Q: A histidine sits on a helix in the middle of this site, with a ring that can both pack and hydrogen bond. What protein is it in, and what faces it?

A: The target is a STAS domain-containing protein from Streptomycetaceae, and the binder is an 80-residue helical minibinder. The structures here are models, so every effect on binding is a prediction too.

Q: Here is the target: MSMQWDFERHGEAGVLRLSGFLGERSAQRFQGAFDWALARCTGPVVIDMSALAGCSRDGEAAIAHAAGRLPAGRGPLLLCGPTAEVADLLHTCEALHLVRVVPDLATALAAGDGPA

And the starting binder: SRAALEREARRLRRRIVMVQDVKKLARDFLAGLQIADKAVGGRSKEIREAIAITKNHLRLLSQAERKLKRQLRAVEAKLN

The two are predicted to dock like this:
């Protein structure tokens, strides 16, 4: 039920690592963690989901809401390392171009870096 | 086929629900920003920018919801 998080800068990017479960009861904590990350970096924000045990539809909505709060120059919100089950839940967010799901952190950092 | 149409309808309904859930979160967030904006007399550029971003997000979500609902009605018509 509980969700834990930590944050690390990688150049201009910020990486928010999640563990536990992201759902209705942890959505507000997630938004607070996201706000912390957003204030602590100037470039892309990456949500590292590799240690996240689960994510409900309320969790997916919380991620999509956070993505909609990114200023244009910092998006899309990058999501890395979800399980196959969690990735399937996120397909709706991805289809709406709110988030971008990639397999791992190295890929997310390369995607957010951009050659220009 | 009927099975393919039924799968598509379920997919569209899931997407509509997700959009509606995000819209509720965004509306609640916007209400909080508007309270904060009033408390500072409209003097925070940061709050005003967040309001603009959130209003635009809600506009896009409403457009997506309408498109998804049209698609669902078309699929449901084929199932009848």
């Amino acid at each position: 039920m509980s969700m834990q998080w930590d944050f690390e800068r990688h150049g201009e990017a910020g990486v928010l690592r999640l563990s536990g479960f992201l759902g209705e009861r942890s959505a507000q904590r997630f938004q607070g963690a996201f706000d912390w990350a957003l204030a602590r970096c100037t470039g892309p924000v990456v949500i590292d989901m590799s240690a996240l045990a689960g994510c409900s539809r309320d969790g997916e909505a919380a991620i999509a809401h956070a993505a909609g709060r990114l200023p244009a120059g910092r998006g899309p919100l990058l999501l890395c390392g979800p399980t196959a089950e969690v990735a399937d839940l996120l397909h709706t967010c991805e289809a709406l171009h709110l988030v971008r799901v990639v397999p791992d952190l190295a890929t997310a950092l390369a995607a957010g870096d951009g050659p220009a | 086929s009927r099975a393919a149409l039924e799968r598509e309808a379920r997919r569209l309904r899931r997407r509509i629900v997700m959009v509606q859930d995000v819209k509720k979160l965004a509306r609640d967030f916007l209400a909080g920003l508007q309270i904060a904006d009033k408390a500072v007399g409209g003097r925070s550029k940061e709050i005003r920018e967040a309001i603009a971003i959130t209003k635009n997000h809600l506009r896009l979500l409403s457009q997506a919801e309408r498109k998804l609902k049209r698609q669902l009605r078309a699929v449901e018509a084929k199932l009848n």

How do they meet?

A: On the binder's first helix, Arg14 lies against target Arg57, Arg15 against Thr92, and Met18 against Glu60, Thr92 and Cys93. Binder Val22, Leu25 and Phe29 line up along that histidine, His65. From the second helix, Ile53 meets target Arg69 and Pro71, and His57 meets Gly68. Edits are always to the binder, and the starting design is the initial baseline.

Q: What do Arg13→Lys, Met18→Phe and Ala26→Asn do?

A: The design ranks lower. Position 13 has no steady contact either way. Phe18 trades target Thr92 for Ala61, Ala64, Leu89 and Leu90, while Asn26 hydrogen bonds to His65, which alanine only grazed. These apparent gains don't explain the drop.

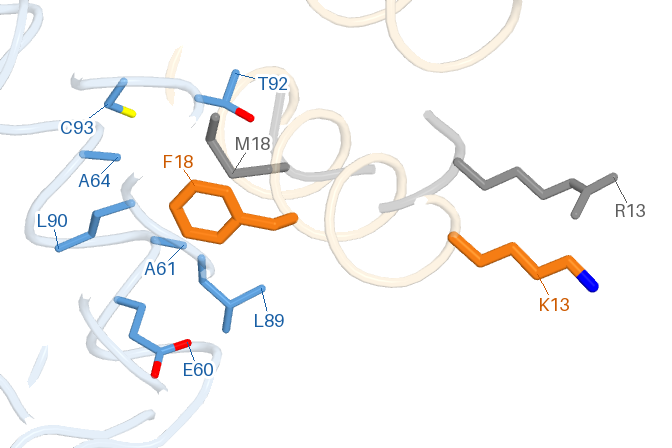
Met18→Phe and Arg13→Lys, with target Glu60, Ala64 and Leu89 in view; old side chains are gray, new ones orange and target residues blue. Each close-up shows one of several predicted models, with close polar atoms joined by dashes; only those that persist from model to model count as bonds in the text.

Q: What about Leu25→Ile?

A: It is far less likely to bind, by the model. Both side chains touch target Ala61 and His65, so the local contacts offer little explanation. Isoleucine branches nearer the backbone and may fit this surface less snugly.

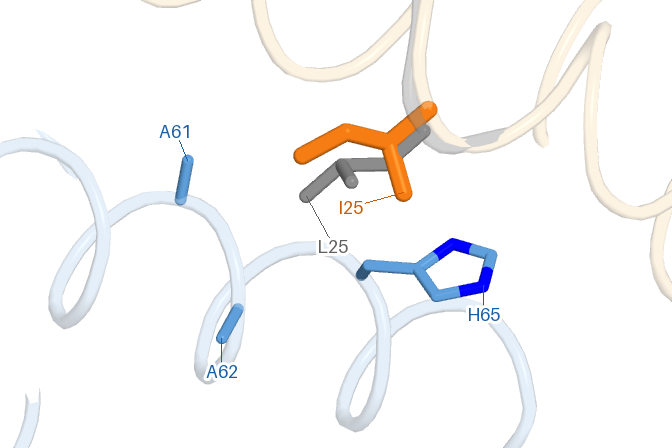
Leu25→Ile with target Ala61, Ala62 and His65.

Q: And Arg14→Leu?

A: This edit is predicted to stabilize the complex and enters the baseline. Arg14 sat close to the equally positive target Arg57, whereas leucine just brushes Leu89. Binder Arg11 and Arg15 now form salt bridges with target Asp88. Less repulsion and better charge pairing may both contribute.

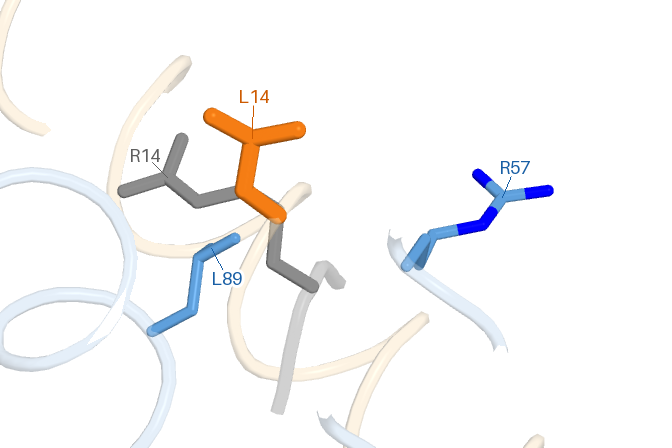
Arg14→Leu with target Arg57 and Leu89.

Q: How do Arg15→Phe, Met18→Leu, Val22→Thr and His57→Phe fare together?

A: They rank far lower, and no reliable binding arrangement emerges. Phenylalanine cannot replace Arg15's salt bridge to target Asp88 or its hydrogen bond to His91. That is a plausible cause, but the other edits also alter positions facing the target, around Ala64 and His65.

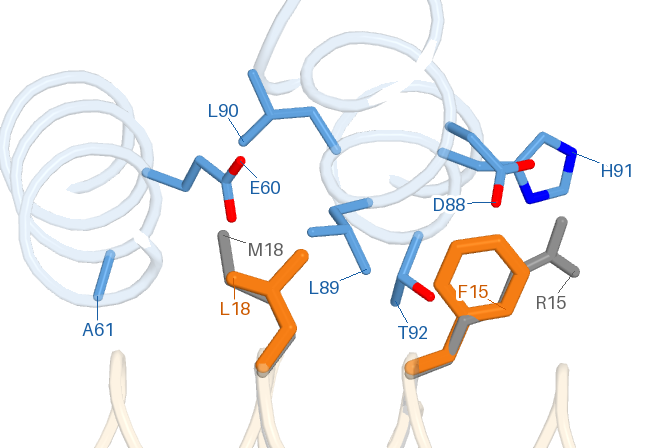
Arg15→Phe and Met18→Leu, laid onto the baseline pose, with target Asp88, Leu89 and His91.

Q: Suppose the edits are Arg11→Ser, Arg15→Met and Val19→Ile.

A: The design underperforms heavily in silico, with its placement uncertain. Val19 rested on target Thr92, and isoleucine is a modest change. Removing both positive partners of target Asp88 seems the likelier problem.

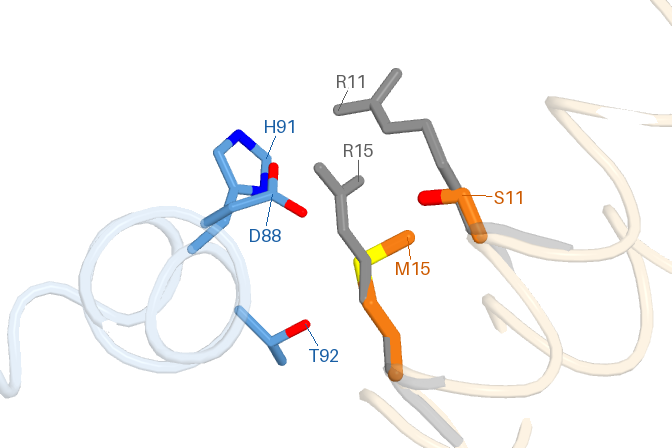
Arg15→Met and Arg11→Ser, laid onto the baseline pose, with target Asp88, His91 and Thr92.

Q: What follows from Arg15→Met, Val17→Gly and Leu25→Asp?

A: A large destabilization is predicted, again without a trustworthy pose. Each edit could hurt. Methionine cannot pair with target Asp88, glycine removes the side chain touching Arg57 and tends to loosen helices, and aspartate puts charge where leucine covered Ala61 and His65.

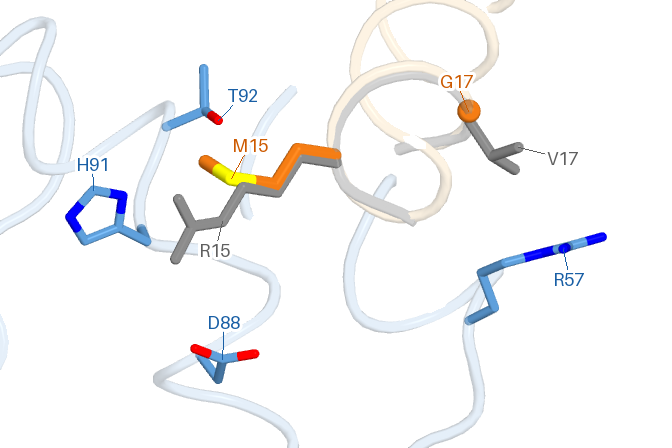
Arg15→Met and Val17→Gly, laid onto the baseline pose, with target Arg57 and Asp88.

Q: How about Leu14→Arg, Met18→Phe, Thr54→Gln and His57→Phe?

A: This design outperforms the baseline in silico and replaces it. Baseline Met18 only skimmed target Ala64 and Leu89; the broad Phe18 ring packs against those and Glu60, Ala61 and Leu90. Unlike threonine, Gln54 reaches across, hydrogen bonding to target His65 and the Gly68 backbone. Phe57 keeps the packing on His65 and Gly68 and adds Leu98. The restored Arg14 lightly touches Asp88 and Leu89. Fuller packing probably helps, though no edit can be credited alone.

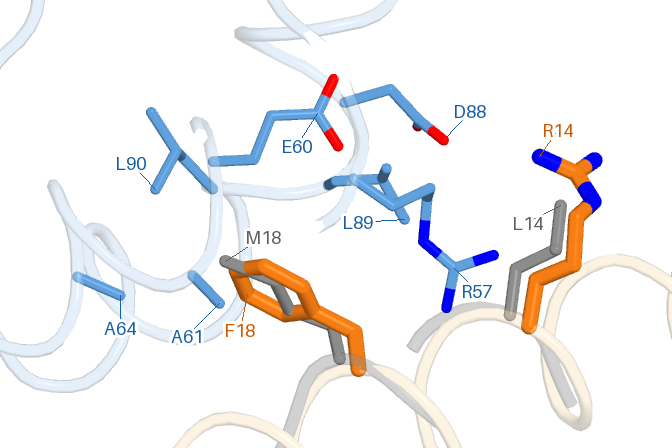
Met18→Phe and Leu14→Arg with target Glu60, Ala61, Ala64, Leu89 and Leu90.

Q: What comes of Arg11→Lys, Arg14→Leu and Val17→Ser?

A: The ranking is essentially unchanged, so the baseline stays. Lys11 loses a faint contact with target Asp88, Leu14 settles on Leu89, and Ser17 hydrogen bonds to Arg57, which valine grazed. Leucine's earlier advantage may depend on its surroundings, or be offset here.

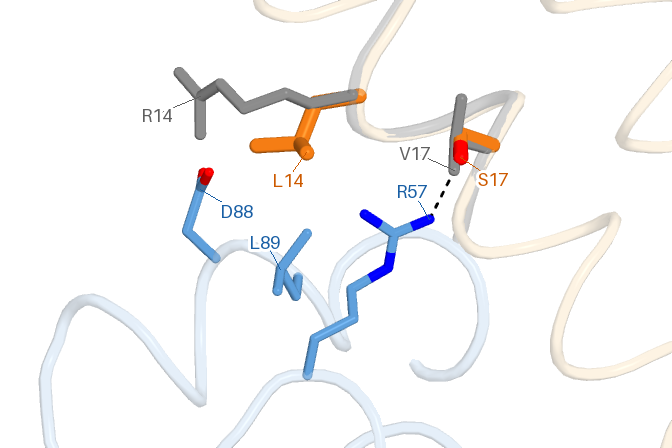
Arg14→Leu and Val17→Ser with target Arg57, Asp88 and Leu89.

Q: And Val22→Gln alone?

A: It ranks much lower. Valine fitted against target Ala61 and Ala64. Glutamine still touches Ala64 and adds backbone hydrogen bonding at Ala61 and His65, but binder Leu25 loses its packing and Gln54 its bond to His65. The longer side chain may push its neighbours off the target.

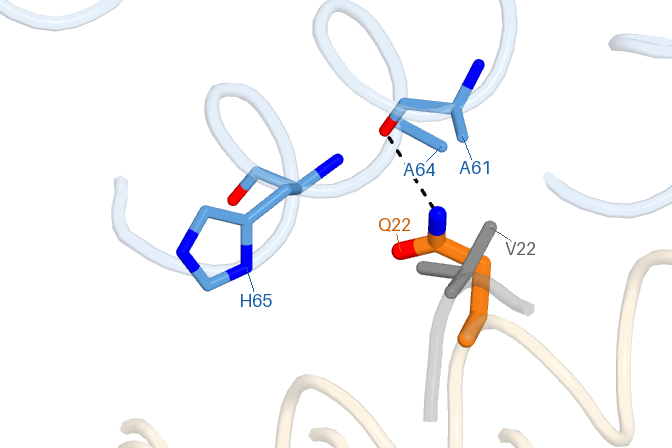
Val22→Gln with target Ala61, Ala64 and His65.

Q: Where do Val19→Ser, Leu25→Trp and Phe29→Asn land?

A: Below the baseline in the ranking. Ser19 lets go of target Thr92, and Asn29 keeps His65 but loses Arg69. Trp25 also keeps His65 but leaves Ala61 for Ala27, Gln31 and Ala62. Its large ring may not fit leucine's spot, although the effects can't be separated.

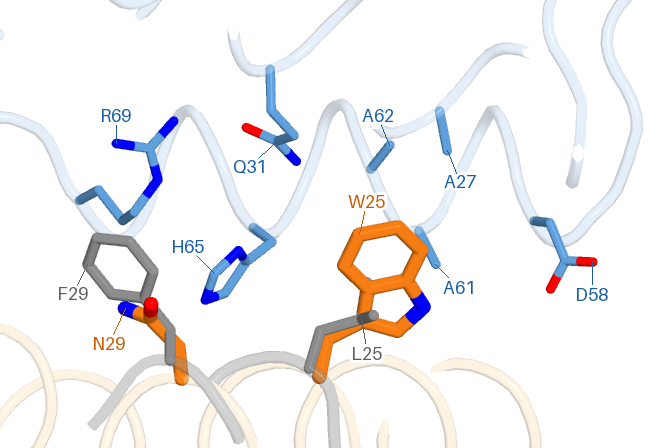
Leu25→Trp and Phe29→Asn with target Gln31, Ala61, His65 and Arg69.

Q: What happens with Phe29→Trp, Phe57→Leu and Leu60→Phe?

A: The model makes binding much less likely. Trp29 retains target His65 and Arg69, but Leu57 loses His65, and Phe60 only skims Leu96, where leucine nestled. Poorer packing from the second helix is a reasonable suspect.

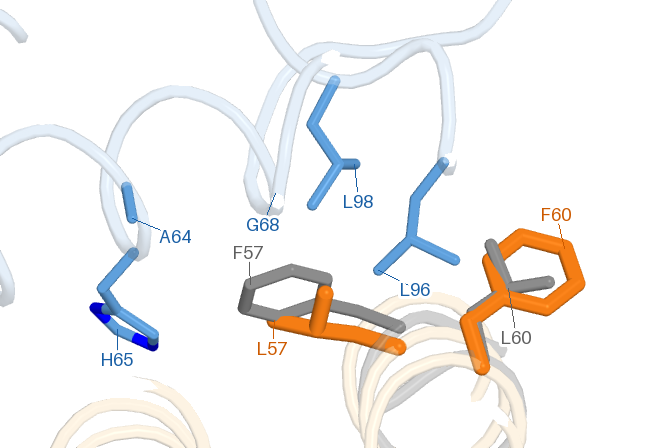
Phe57→Leu and Leu60→Phe with target His65, Gly68, Leu96 and Leu98.

Q: What does Ala26→Asp do?

A: It is predicted to destabilize the complex. Aspartate packs against target His65 and hydrogen bonds to it, but binder Gln54 loses its own bond there, and Ile53 leaves target Arg69 and Pro71. Asn26 also bonded to His65 in a lower-ranked design, so a polar partner here may disturb more than it adds.

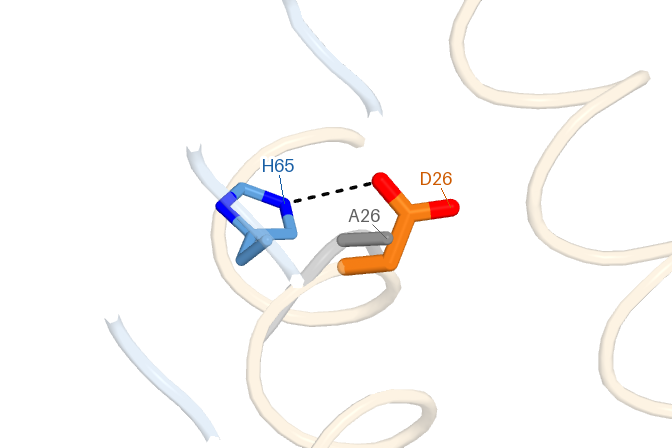
Ala26→Asp with target His65.

Q: And Phe29→Ser?

A: The two designs rank about level, and the baseline is kept. Serine gives up the ring's packing on target His65 and Arg69, leaving only a light touch on His65, and binder Gln54 loses its bond to the Gly68 backbone. Those contacts appear dispensable.

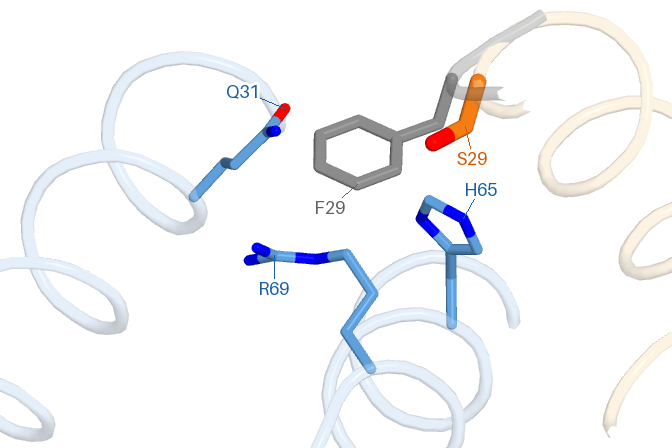
Phe29→Ser with target Gln31, His65 and Arg69.

Q: What is the result of Phe18→Val, Val22→Leu and Leu25→Thr?

A: The design falls far down the ranking and has no dependable pose. These positions covered the target from Leu89 across Ala61 and Ala64 to His65. Shrinking the outer two while enlarging the middle one probably spoils the match in shape.

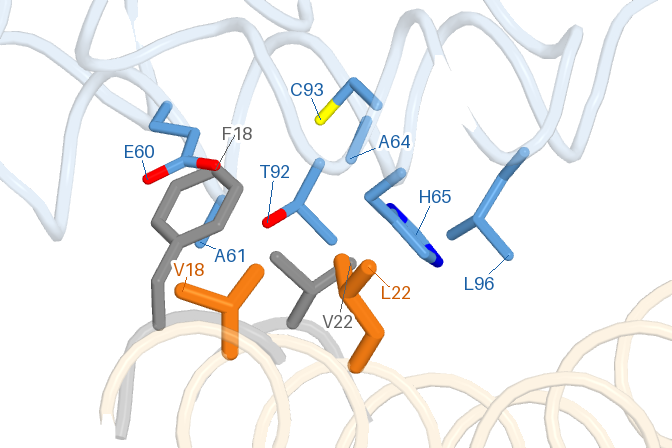
Phe18→Val and Val22→Leu with target Glu60, Ala61, Ala64 and His65.

Q: How do Phe18→Tyr, Gln54→Asn and Phe57→Ser compare?

A: They underperform by a wide margin in silico, and the binder's position is unresolved. Tyrosine could force a hydroxyl toward target Leu89 and Leu90, asparagine may be too short to reach His65, and serine lacks the ring that covered Gly68 and Leu98.

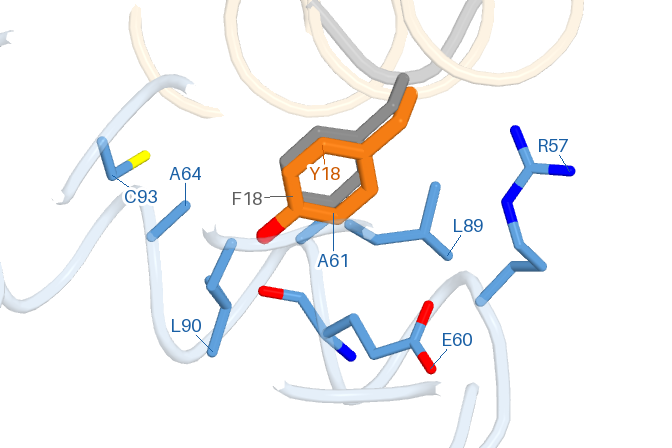
Phe18→Tyr, laid onto the baseline pose, with target Glu60, Ala64, Leu89 and Leu90.

Q: What about Arg15→Lys, Val17→Ile and Val22→Thr?

A: This design is more likely to bind, by the model, and becomes the baseline. Lys15 leaves target His91 but keeps the Asp88 salt bridge, also packing on that residue and bonding to its backbone. Binder Arg11 regains its bridge there. Ile17 lies against target Arg57, which valine only brushed, and Thr22, about valine's size, keeps Ala64 while losing Ala61. A closer hold on Asp88 and Arg57 may explain the combined gain.

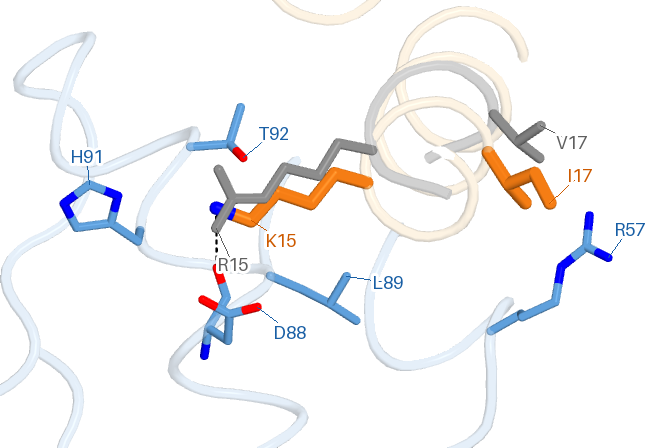
Arg15→Lys and Val17→Ile with target Arg57, Asp88 and His91.

Q: And Leu25→Asn?

A: The complex is predicted to be strongly destabilized. Asparagine still touches target His65 but loses Ala61, and binder Asp21 loses its salt bridge with target Arg57. A polar amide seems a poor substitute for leucine's greasy tip.

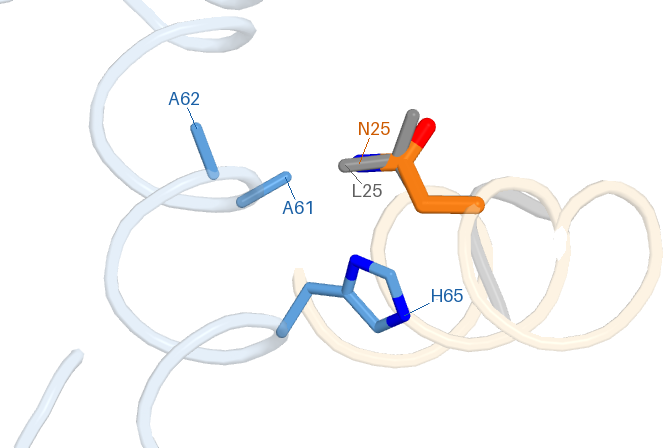
Leu25→Asn with target Ala61, Ala62 and His65.

Q: Which design is best overall?

A: The one carrying Arg15→Lys, Val17→Ile, Met18→Phe, Val22→Thr, Thr54→Gln and His57→Phe, with position 14 back at arginine. It ranks far above the start, with a confidently predicted interface.

Its sequence is: SRAALEREARRLRRKIIFVQDTKKLARDFLAGLQIADKAVGGRSKEIREAIAIQKNFLRLLSQAERKLKRQLRAVEAKLN

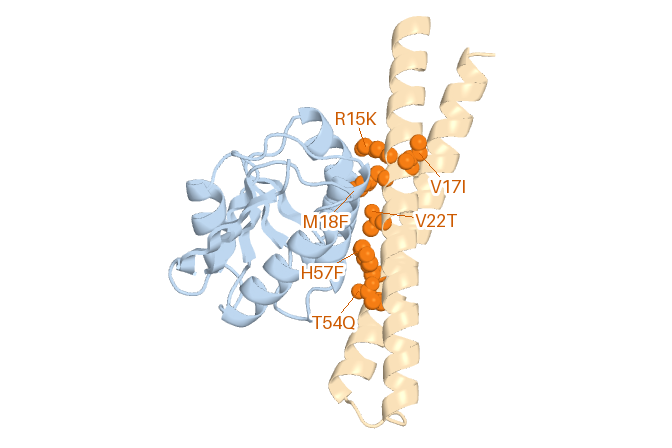
The whole final complex, with the target pale blue, the binder pale orange and side chains that differ from the start as orange spheres.

Q: So what does this target want from a binder?

A: The predictions favor a hydrophobic core with matched charges beside it. On the first helix, that means Phe18 against target Ala64 and Leu89, a compact valine or threonine at 22, and Leu25 over Ala61 and His65. Positive side chains at binder positions 11 and 15 pair with target Asp88, while Ile17 and Asp21 meet Arg57. On the second helix, they favor Gln54 bonding to target His65, Phe57 over Gly68 and Leu98, and Leu60 on Leu96. Most of these preferences rest on combined edits, and binder positions 14 and 29 allow some variety.

Avoid replacing Leu25, even with isoleucine, and avoid a long side chain at 22, aspartate or asparagine at 26, or loss of the positive charge at 15. In these models, a new hydrogen bond to the target's His65 does not pay when it displaces the packing around it.